# Design review: a minibinder against immunity protein 7 from Thermomonosporaceae

Target, immunity protein 7 of a polymorphic toxin system: MAEWALRAETAAGRSYDAPNEALLLRLLGELGPGNQFLVVDRLDAPNDQHYMQIYRELDGTYTIEYRTGAADQHFETGAADLRQTFTVLTGWATGSPDWREGHDWRQWPVP

Starting binder, 80 residues: EEELKKELNEKLKKLYDEYKDLLTKNAKKISDSDFRRYKKLYDKQYYAVKEGEGMSIEEIEKIIETAEKAIKEMEEIIKQ

The two are predicted to dock like this:
């Protein structure tokens, strides 16, 4: 697997450097009550303003946020299940040009 | 104890609304690093509001205290 220059951090307080796809899938699967969100930072970015954050909602759906450098470059969408969420996360992590497709991204905060 | 917890959850929801308003309306007036820090605290409030029943009174009180301090800090930064 490609080694990503990322750091993953969970609501439960665990931190993981250079996570691979299998670890990211595991961390998403562990989201739930008491461990509600995952934050993945780009370590090769010029500052700490380049990240994706994933929330598992109480109804079992996901909320995904990403930020690309500034407060006005912060967006949010919903995802119905783990598979959709994992596809977005890995697409974002690898820099796939189509990782946003299939979702209605709205500027955070959503009204 | 349950009366107190209900009062604390109501206060937390009010702080959550105030915090969200400050953070979103003033994002351009605070540094990106400060925004990241205050967004993390906002996220903790978001989950505390949703999970209130699953949290102890002490946990809720600590989140409220941290949120109140952060609101004052943001207001001072914005005042410049």
């Amino acid at each position: 697997m490609a080694e990503w220059a990322l750091r993953a951090e969970t609501a439960a307080g665990r931190s993981y450097d250079a996570p691979n796809e299998a670890l990211l899938l595991r961390l998403l699967g562990e989201l739930g009550p008491g461990n509600q969100f995952l934050v993945v930072d780009r370590l090769d970015a010029p500052n700490d303003q380049h990240y994706m954050q994933i929330y598992r909602e109480l109804d079992g759906t996901y909320t995904i946020e990403y930020r690309t450098g500034a407060a006005d470059q912060h967006f949010e969408t919903g995802a119905a299940d783990l598979r959709q969420t994992f596809t977005v996360l890995t697409g974002w992590a690898t820099g796939s040009p189509d990782w946003r497709e299939g979702h209605d991204w709205r500027q955070w905060p959503v009204p | 104890e349950e009366e107190l917890k209900k009062e604390l959850n109501e206060k937390l929801k009010k702080l959550y609304d105030e915090y969200k308003d400050l953070l979103t309306k003033n994002a351009k007036k605070i540094s990106d690093s400060d925004f990241r820090r205050y967004k993390k605290l906002y996220d903790k409030q978001y989950y505390a509001v949703k999970e209130g029943e699953g949290m102890s009174i002490e946990e809720i009180e600590k989140i409220i205290e941290t949120a109140e301090k952060a609101i004052k800090e943001m207001e001072e930064i914005i005042k410049q």

The site was a face of the target's β-strands and the adjoining loops. It combined aromatic residues (F37, Y51, Y55), acidic residues (E9, D41, E57, E65) and the basic R67, with W108 and P109 contributed by the C-terminal loop. The starting binder laid helix 2 across this face, while its T24, on helix 1, rested against that loop.

All structures and outcomes here came from computation and remain unverified by experiment. Each trial was built on, and compared with, the parent sequence, meaning the best design up to that point.

## Trial 1: Y42K

Y42K was predicted to diminish binding. The binder's Y42, on helix 2, had no stable contact with the target, and the lysine variant could not be placed reliably, so the contacts did not explain the result. The ring may have supported the binder's own fold.

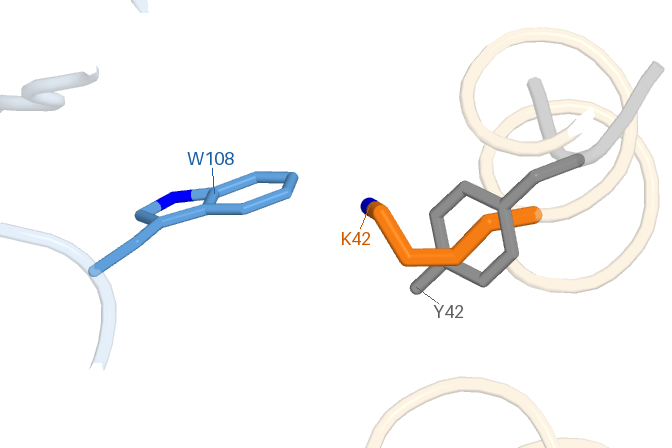
Y42K near target W108, with the old side chain in gray, the new one in orange and the target in blue. Only one of the repeated predictions is pictured each time, with dashes for its possible hydrogen bonds; the discussion ignores those that don't recur across predictions.

## Trial 2: R36K/K39W

Predicted affinity was lower with R36K/K39W. The binder's R36 had formed a salt bridge with target D41, hydrogen-bonded to the D48 backbone and packed against Y51. Its K39 had engaged target E65, Y55 and W108. Lysine offers fewer hydrogen-bond donors than arginine, and tryptophan cannot form a salt bridge, so either substitution could have been responsible. The variant's position on the target was uncertain.

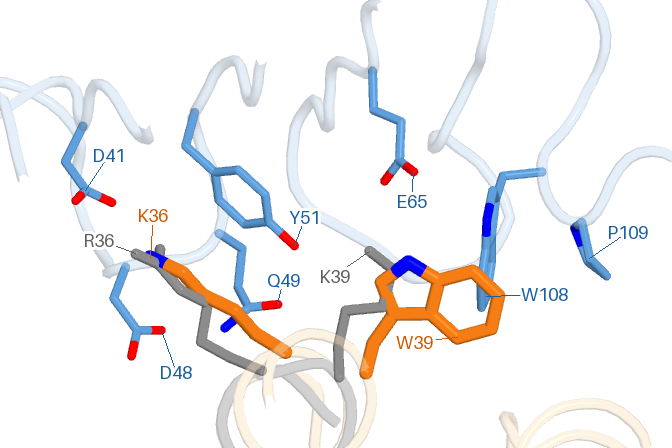
R36K/K39W laid onto the parent's pose, with target D41, Y51, E65 and W108.

## Trial 3: Y47E

Y47E lowered predicted affinity. The binder's tyrosine had lain against target Q36, F37 and Y55, and no dependable pose emerged with glutamate. One plausible reading is that a charged carboxylate was poorly suited to this uncharged, partly aromatic patch.

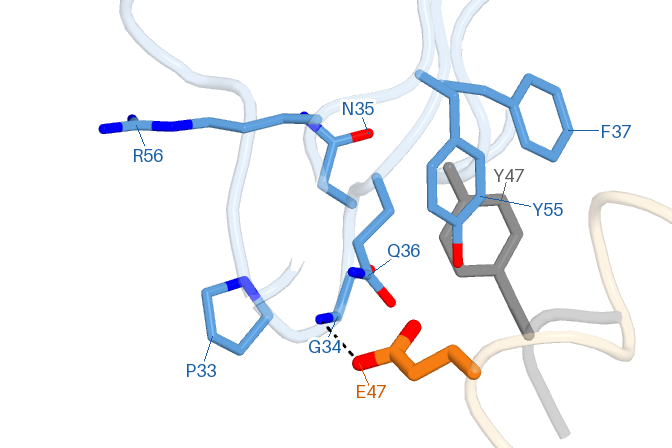
Y47E beside target Q36, F37 and Y55.

## Trial 4: D32I/R36A

D32I/R36A was predicted to diminish binding. The binder's D32, early in helix 2, had paired with target R67 and met Q49 through packing and a backbone hydrogen bond. Neither isoleucine nor alanine is charged, so that salt bridge and the one from binder R36 to target D41 both became impossible. This probably mattered, although the variant gave no clear pose.

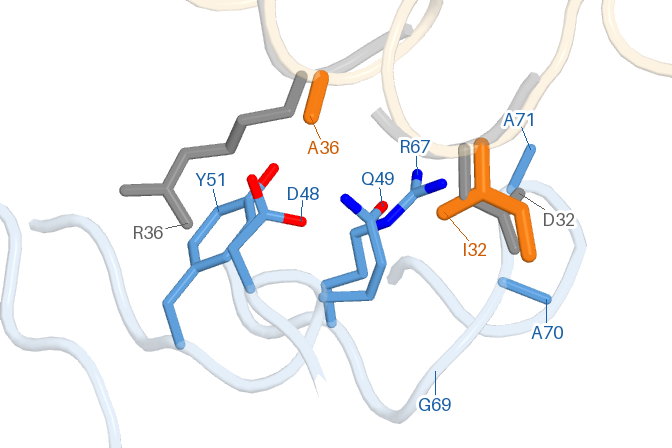
D32I/R36A overlaid on the parent's pose, near target D48, Q49, Y51 and R67.

## Trial 5: D32N/F35Y

With D32N/F35Y, predicted affinity was lower. Asparagine kept the size of the binder's D32 but lacked the charge that complemented target R67. Tyrosine added a hydroxyl to the binder's F35, which had packed against target R67 and W108. Both changes were chemically modest, yet the binding arrangement became uncertain, and their effects could not be separated.

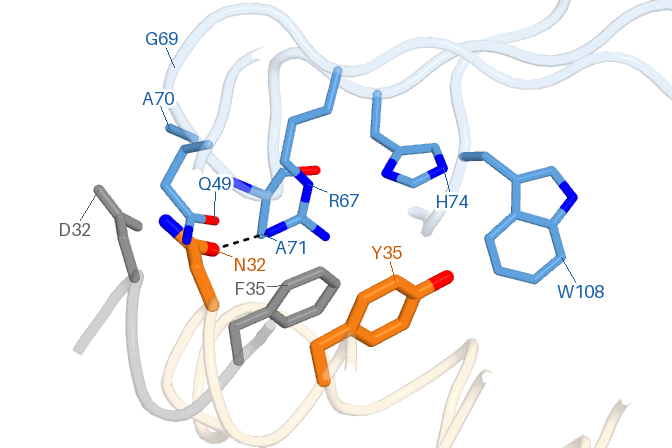
D32N/F35Y with target Q49, R67, H74 and W108.

## Trial 6: D32F/S33I

The modelled affinity fell with D32F/S33I. The binder's S33 had only grazed target Q49, whereas its D32 had held the salt bridge to target R67. Two larger hydrophobic side chains may have fitted poorly against this polar edge of the site, but there was no trustworthy pose to check.

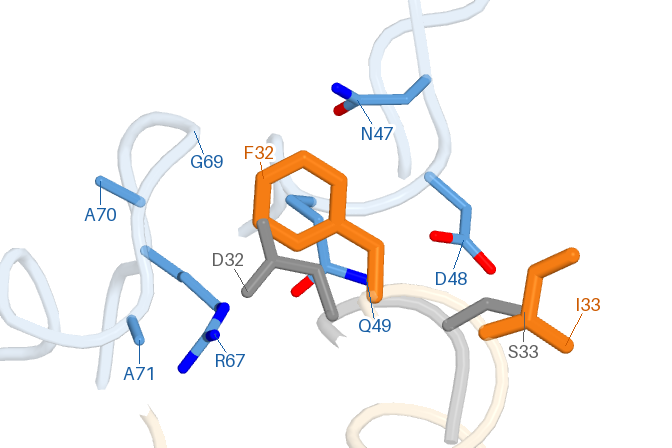
D32F/S33I beside target D48, Q49 and R67.

## Trial 7: K28Y/K40R

K28Y/K40R was predicted to boost binding and became the parent sequence. Binder position 28, on helix 1, made no persistent target contact as either lysine or tyrosine. At position 40, lysine's salt bridge to target E9 gave way to arginine packing against target F37 and V39, perhaps because the flat guanidinium group suited that surface.

Elsewhere, binder A27 reached target P109, binder K44 made a backbone hydrogen bond with target Q36, and binder Y47 touched target L58. The backbone bond from binder D32 to target Q49 disappeared, as did the packing of binder F35 on target R67. Neither substitution could be credited alone.

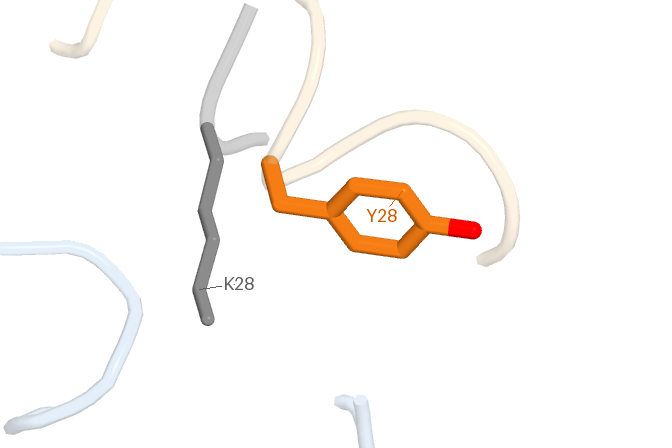
K28Y, with no target residue close enough to be drawn.

## Trial 8: D32S/Y47F

Predicted affinity was lower for D32S/Y47F. In the new parent, the binder's Y47 packed against target Q36 and Y55 through L58, and hydrogen-bonded to the backbone of R56 and E57. Phenylalanine lacked the hydroxyl for such bonds, while serine at binder position 32 lacked the charge to pair with target R67. Either loss might account for the result, though the variant's contacts were unresolved.

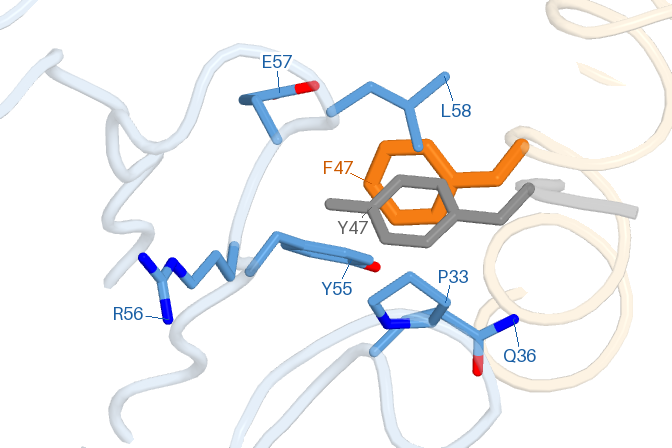
Y47F among target Q36, Y55, R56, E57 and L58.

## Trial 9: D32I/F35V

D32I/F35V was predicted to diminish binding sharply, and yielded no credible pose. Besides removing the acid opposite target R67, it shrank the binder's F35, then packed against target W108 and P109. Valine probably could not cover the same surface, and both new residues are β-branched, which tends to disfavor a helix.

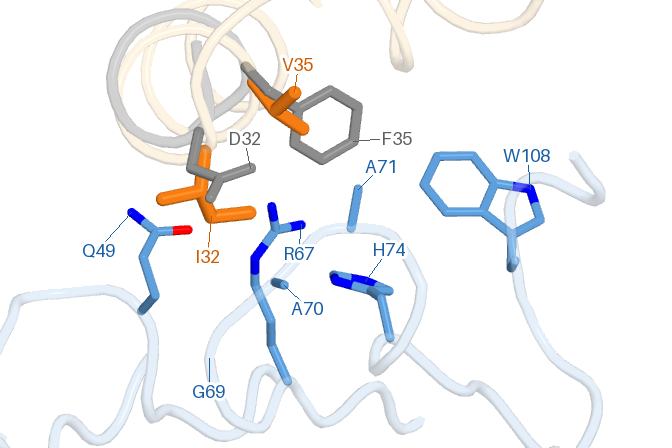
D32I/F35V laid onto the parent's pose, near target Q49, R67 and W108.

## Trial 10: R40Y/K44L

Predicted affinity was much lower with R40Y/K44L. The binder's R40 and K44 had both leaned on target F37, with R40 also touching target V39 and K44 making a backbone hydrogen bond with target Q36. The replacements left the docking uncertain. Long, flexible side chains may have suited this patch better, and losing two positive charges may have weakened attraction to the acidic face.

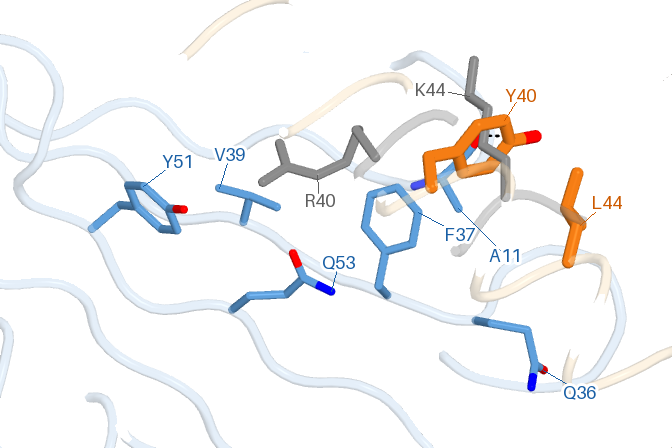
R40Y/K44L with target Q36, F37 and V39.

## Trial 11: Y46R/Y47Q

Y46R/Y47Q raised predicted affinity and was carried forward. At binder position 46, arginine preserved tyrosine's packing on target Y55 and added a salt bridge to target E57. At position 47, glutamine gave up the contacts along target R56 to L58. It instead packed against target G34 and Q36, hydrogen-bonded to their backbones and made a backbone hydrogen bond with target Y55.

Binder F35 regained target R67, and binder Y42 touched target W108. Binder D43 came close to the like-charged target E65 and stopped packing on target Y55, while the binder's K44 and E51 lost their links to target Q36 and L58, respectively. The new salt bridge and the neutral amide's bonds plausibly outweighed these costs, but neither substitution was tested alone.

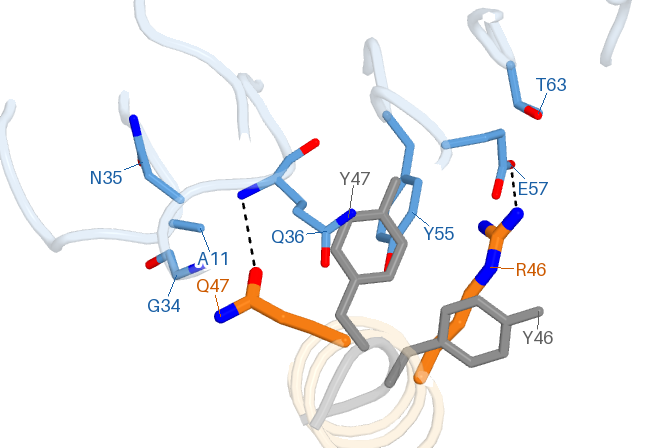
Y46R/Y47Q beside target G34, Q36, Y55 and E57.

## Trial 12: D43E/R46Q

D43E/R46Q was predicted to diminish binding greatly. The binder's D43 had packed on target F37 and hydrogen-bonded to target Q53, close to the acidic E65. A longer acid could have disturbed that bond or increased the repulsion, and glutamine at binder position 46 could not keep the salt bridge to target E57. With no reliable structure, both explanations remained open.

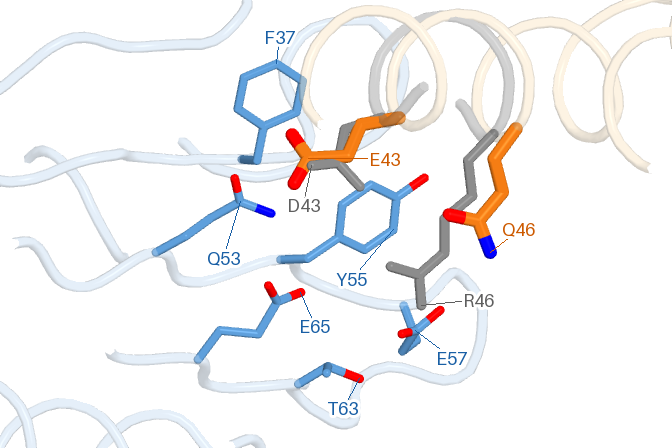
D43E/R46Q overlaid on the parent's pose, with target F37, Q53, Y55, E57 and E65.

## Trial 13: D32E/Q47L

D32E/Q47L brought a large drop in predicted affinity. Leucine could not reproduce the side-chain hydrogen bonds from binder Q47 to the backbone of target G34 and Q36. Glutamate kept the charge of binder D32, but its extra length may have misaligned it with target R67 and Q49. The variant could not be positioned with any assurance.

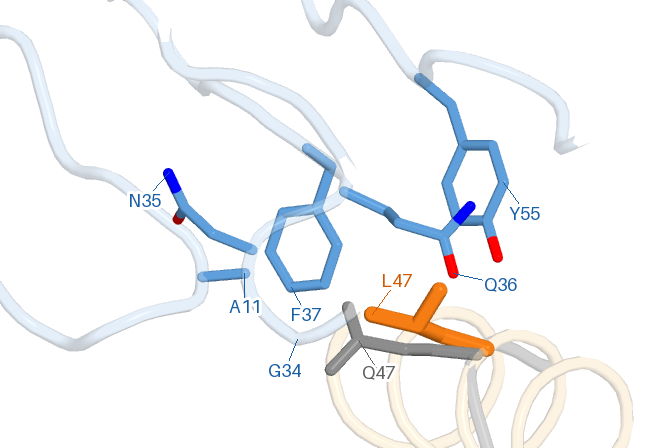
Q47L laid onto the parent's pose, near target G34, Q36 and Y55.

## Trial 14: Q45T

Q45T was predicted to boost binding and joined the parent sequence. Neither residue at this helix 2 position kept a contact with the target. Binder Y42 no longer packed on target W108, and binder Q47 lost its hydrogen bonds with target G34 and Y55. These contacts did not explain the gain.

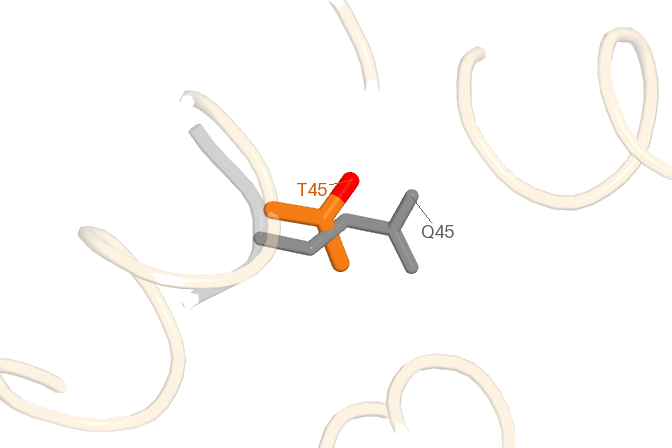
Q45T, with no target residue near enough to appear.

## Trial 15: F35M

With F35M, predicted affinity was far lower. The binder's phenylalanine had packed against target R67 and W108, and the methionine variant had no well-defined pose. Because this substitution stood alone, it suggested that hydrophobicity was insufficient here, and that a flat, rigid ring better matched the target's arginine and tryptophan.

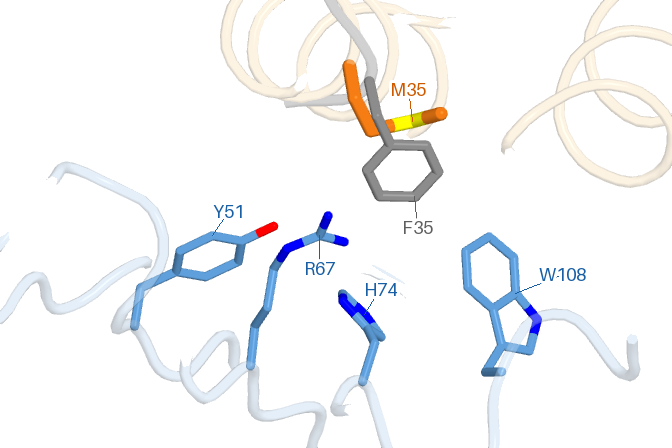
F35M overlaid on the parent's pose, with target Y51, R67, H74 and W108.

## Trial 16: K50D

Predicted affinity was higher with K50D, which was kept. The binder's K50 had paired with target E57 in the starting design, but by now only packed on target L58. Aspartate retained that packing and added hydrogen bonds to target Q36 and Y55. Binder Q47 recovered its backbone bond with target Y55, while binder E51 lost contact with target P33 and G34. The new bonds apparently outweighed having an acid near target E57, perhaps helped by the binder's R46 pairing with that glutamate.

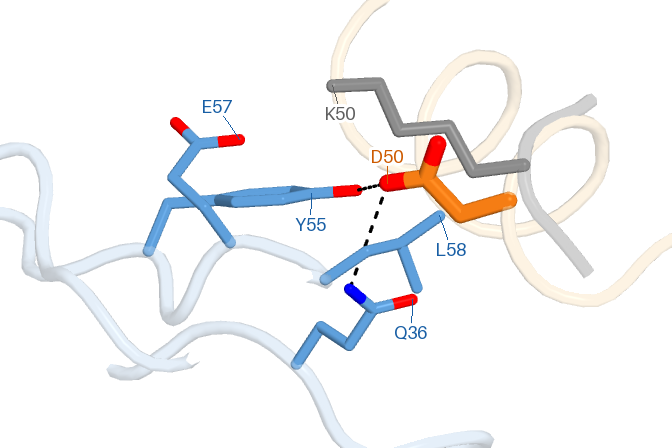
K50D among target Q36, Y55, E57 and L58.

## Trial 17: D17E

D17E left predicted affinity essentially unchanged, and the parent sequence was retained. This helix 1 position made no lasting target contact with either acid, consistent with the neutral result.

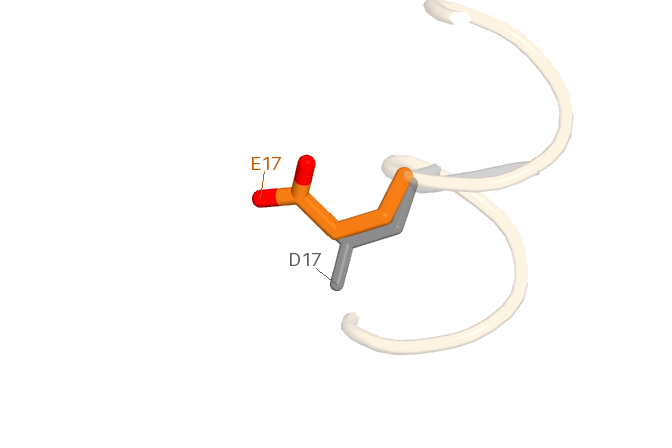
D17E, with no target residue within drawing range.

## The best design and what the target wants

The best design, from trial 16, carried K28Y/K40R/Q45T/Y46R/Y47Q/K50D: EEELKKELNEKLKKLYDEYKDLLTKNAYKISDSDFRRYKRLYDKTRQAVDEGEGMSIEEIEKIIETAEKAIKEMEEIIKQ

Its predicted affinity was far higher than that of the starting binder, and its interface was modelled with confidence. Binder Y28 now packed on target A71, P109 and P111 and hydrogen-bonded to Q107 and the P109 backbone. Binder R40 formed a salt bridge with target E9 while resting on F37.

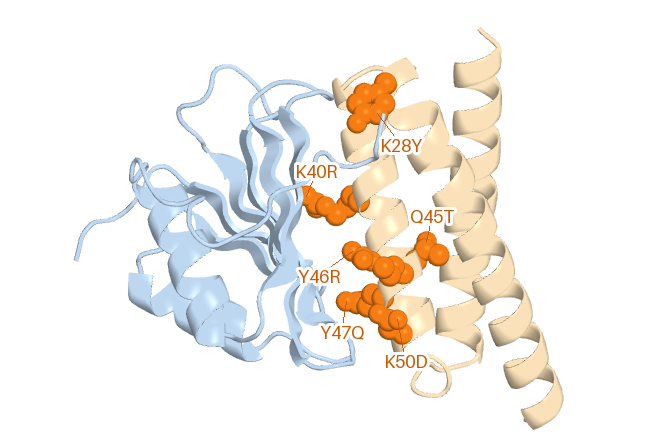
The final complex, with the target in pale blue, the binder in pale orange and side chains that differ from the start as orange spheres.

The predictions favored a helix 2 whose charges largely complemented the target: binder D32 opposite target R67, and binder R36, K39, R40 and R46 opposite target D41, E65, E9 and E57, respectively. They favored phenylalanine at binder position 35 against target R67 and W108, with binder T24, A27 and Y28 covering the C-terminal loop. Around target F37, Q53, Y55 and Q36, the preferred binder residues were a short acid at 43, lysine at 44, a neutral amide at 47 and a hydrogen-bonding aspartate at 50. Threonine at 45 was favored for reasons that stayed unclear.

The single substitutions argued against methionine at binder position 35, glutamate at 47 and lysine at 42. Every variant that replaced binder D32, R36, K39 or D43 also had lower predicted affinity, but each carried a second substitution, so the case for preserving those residues individually was less certain.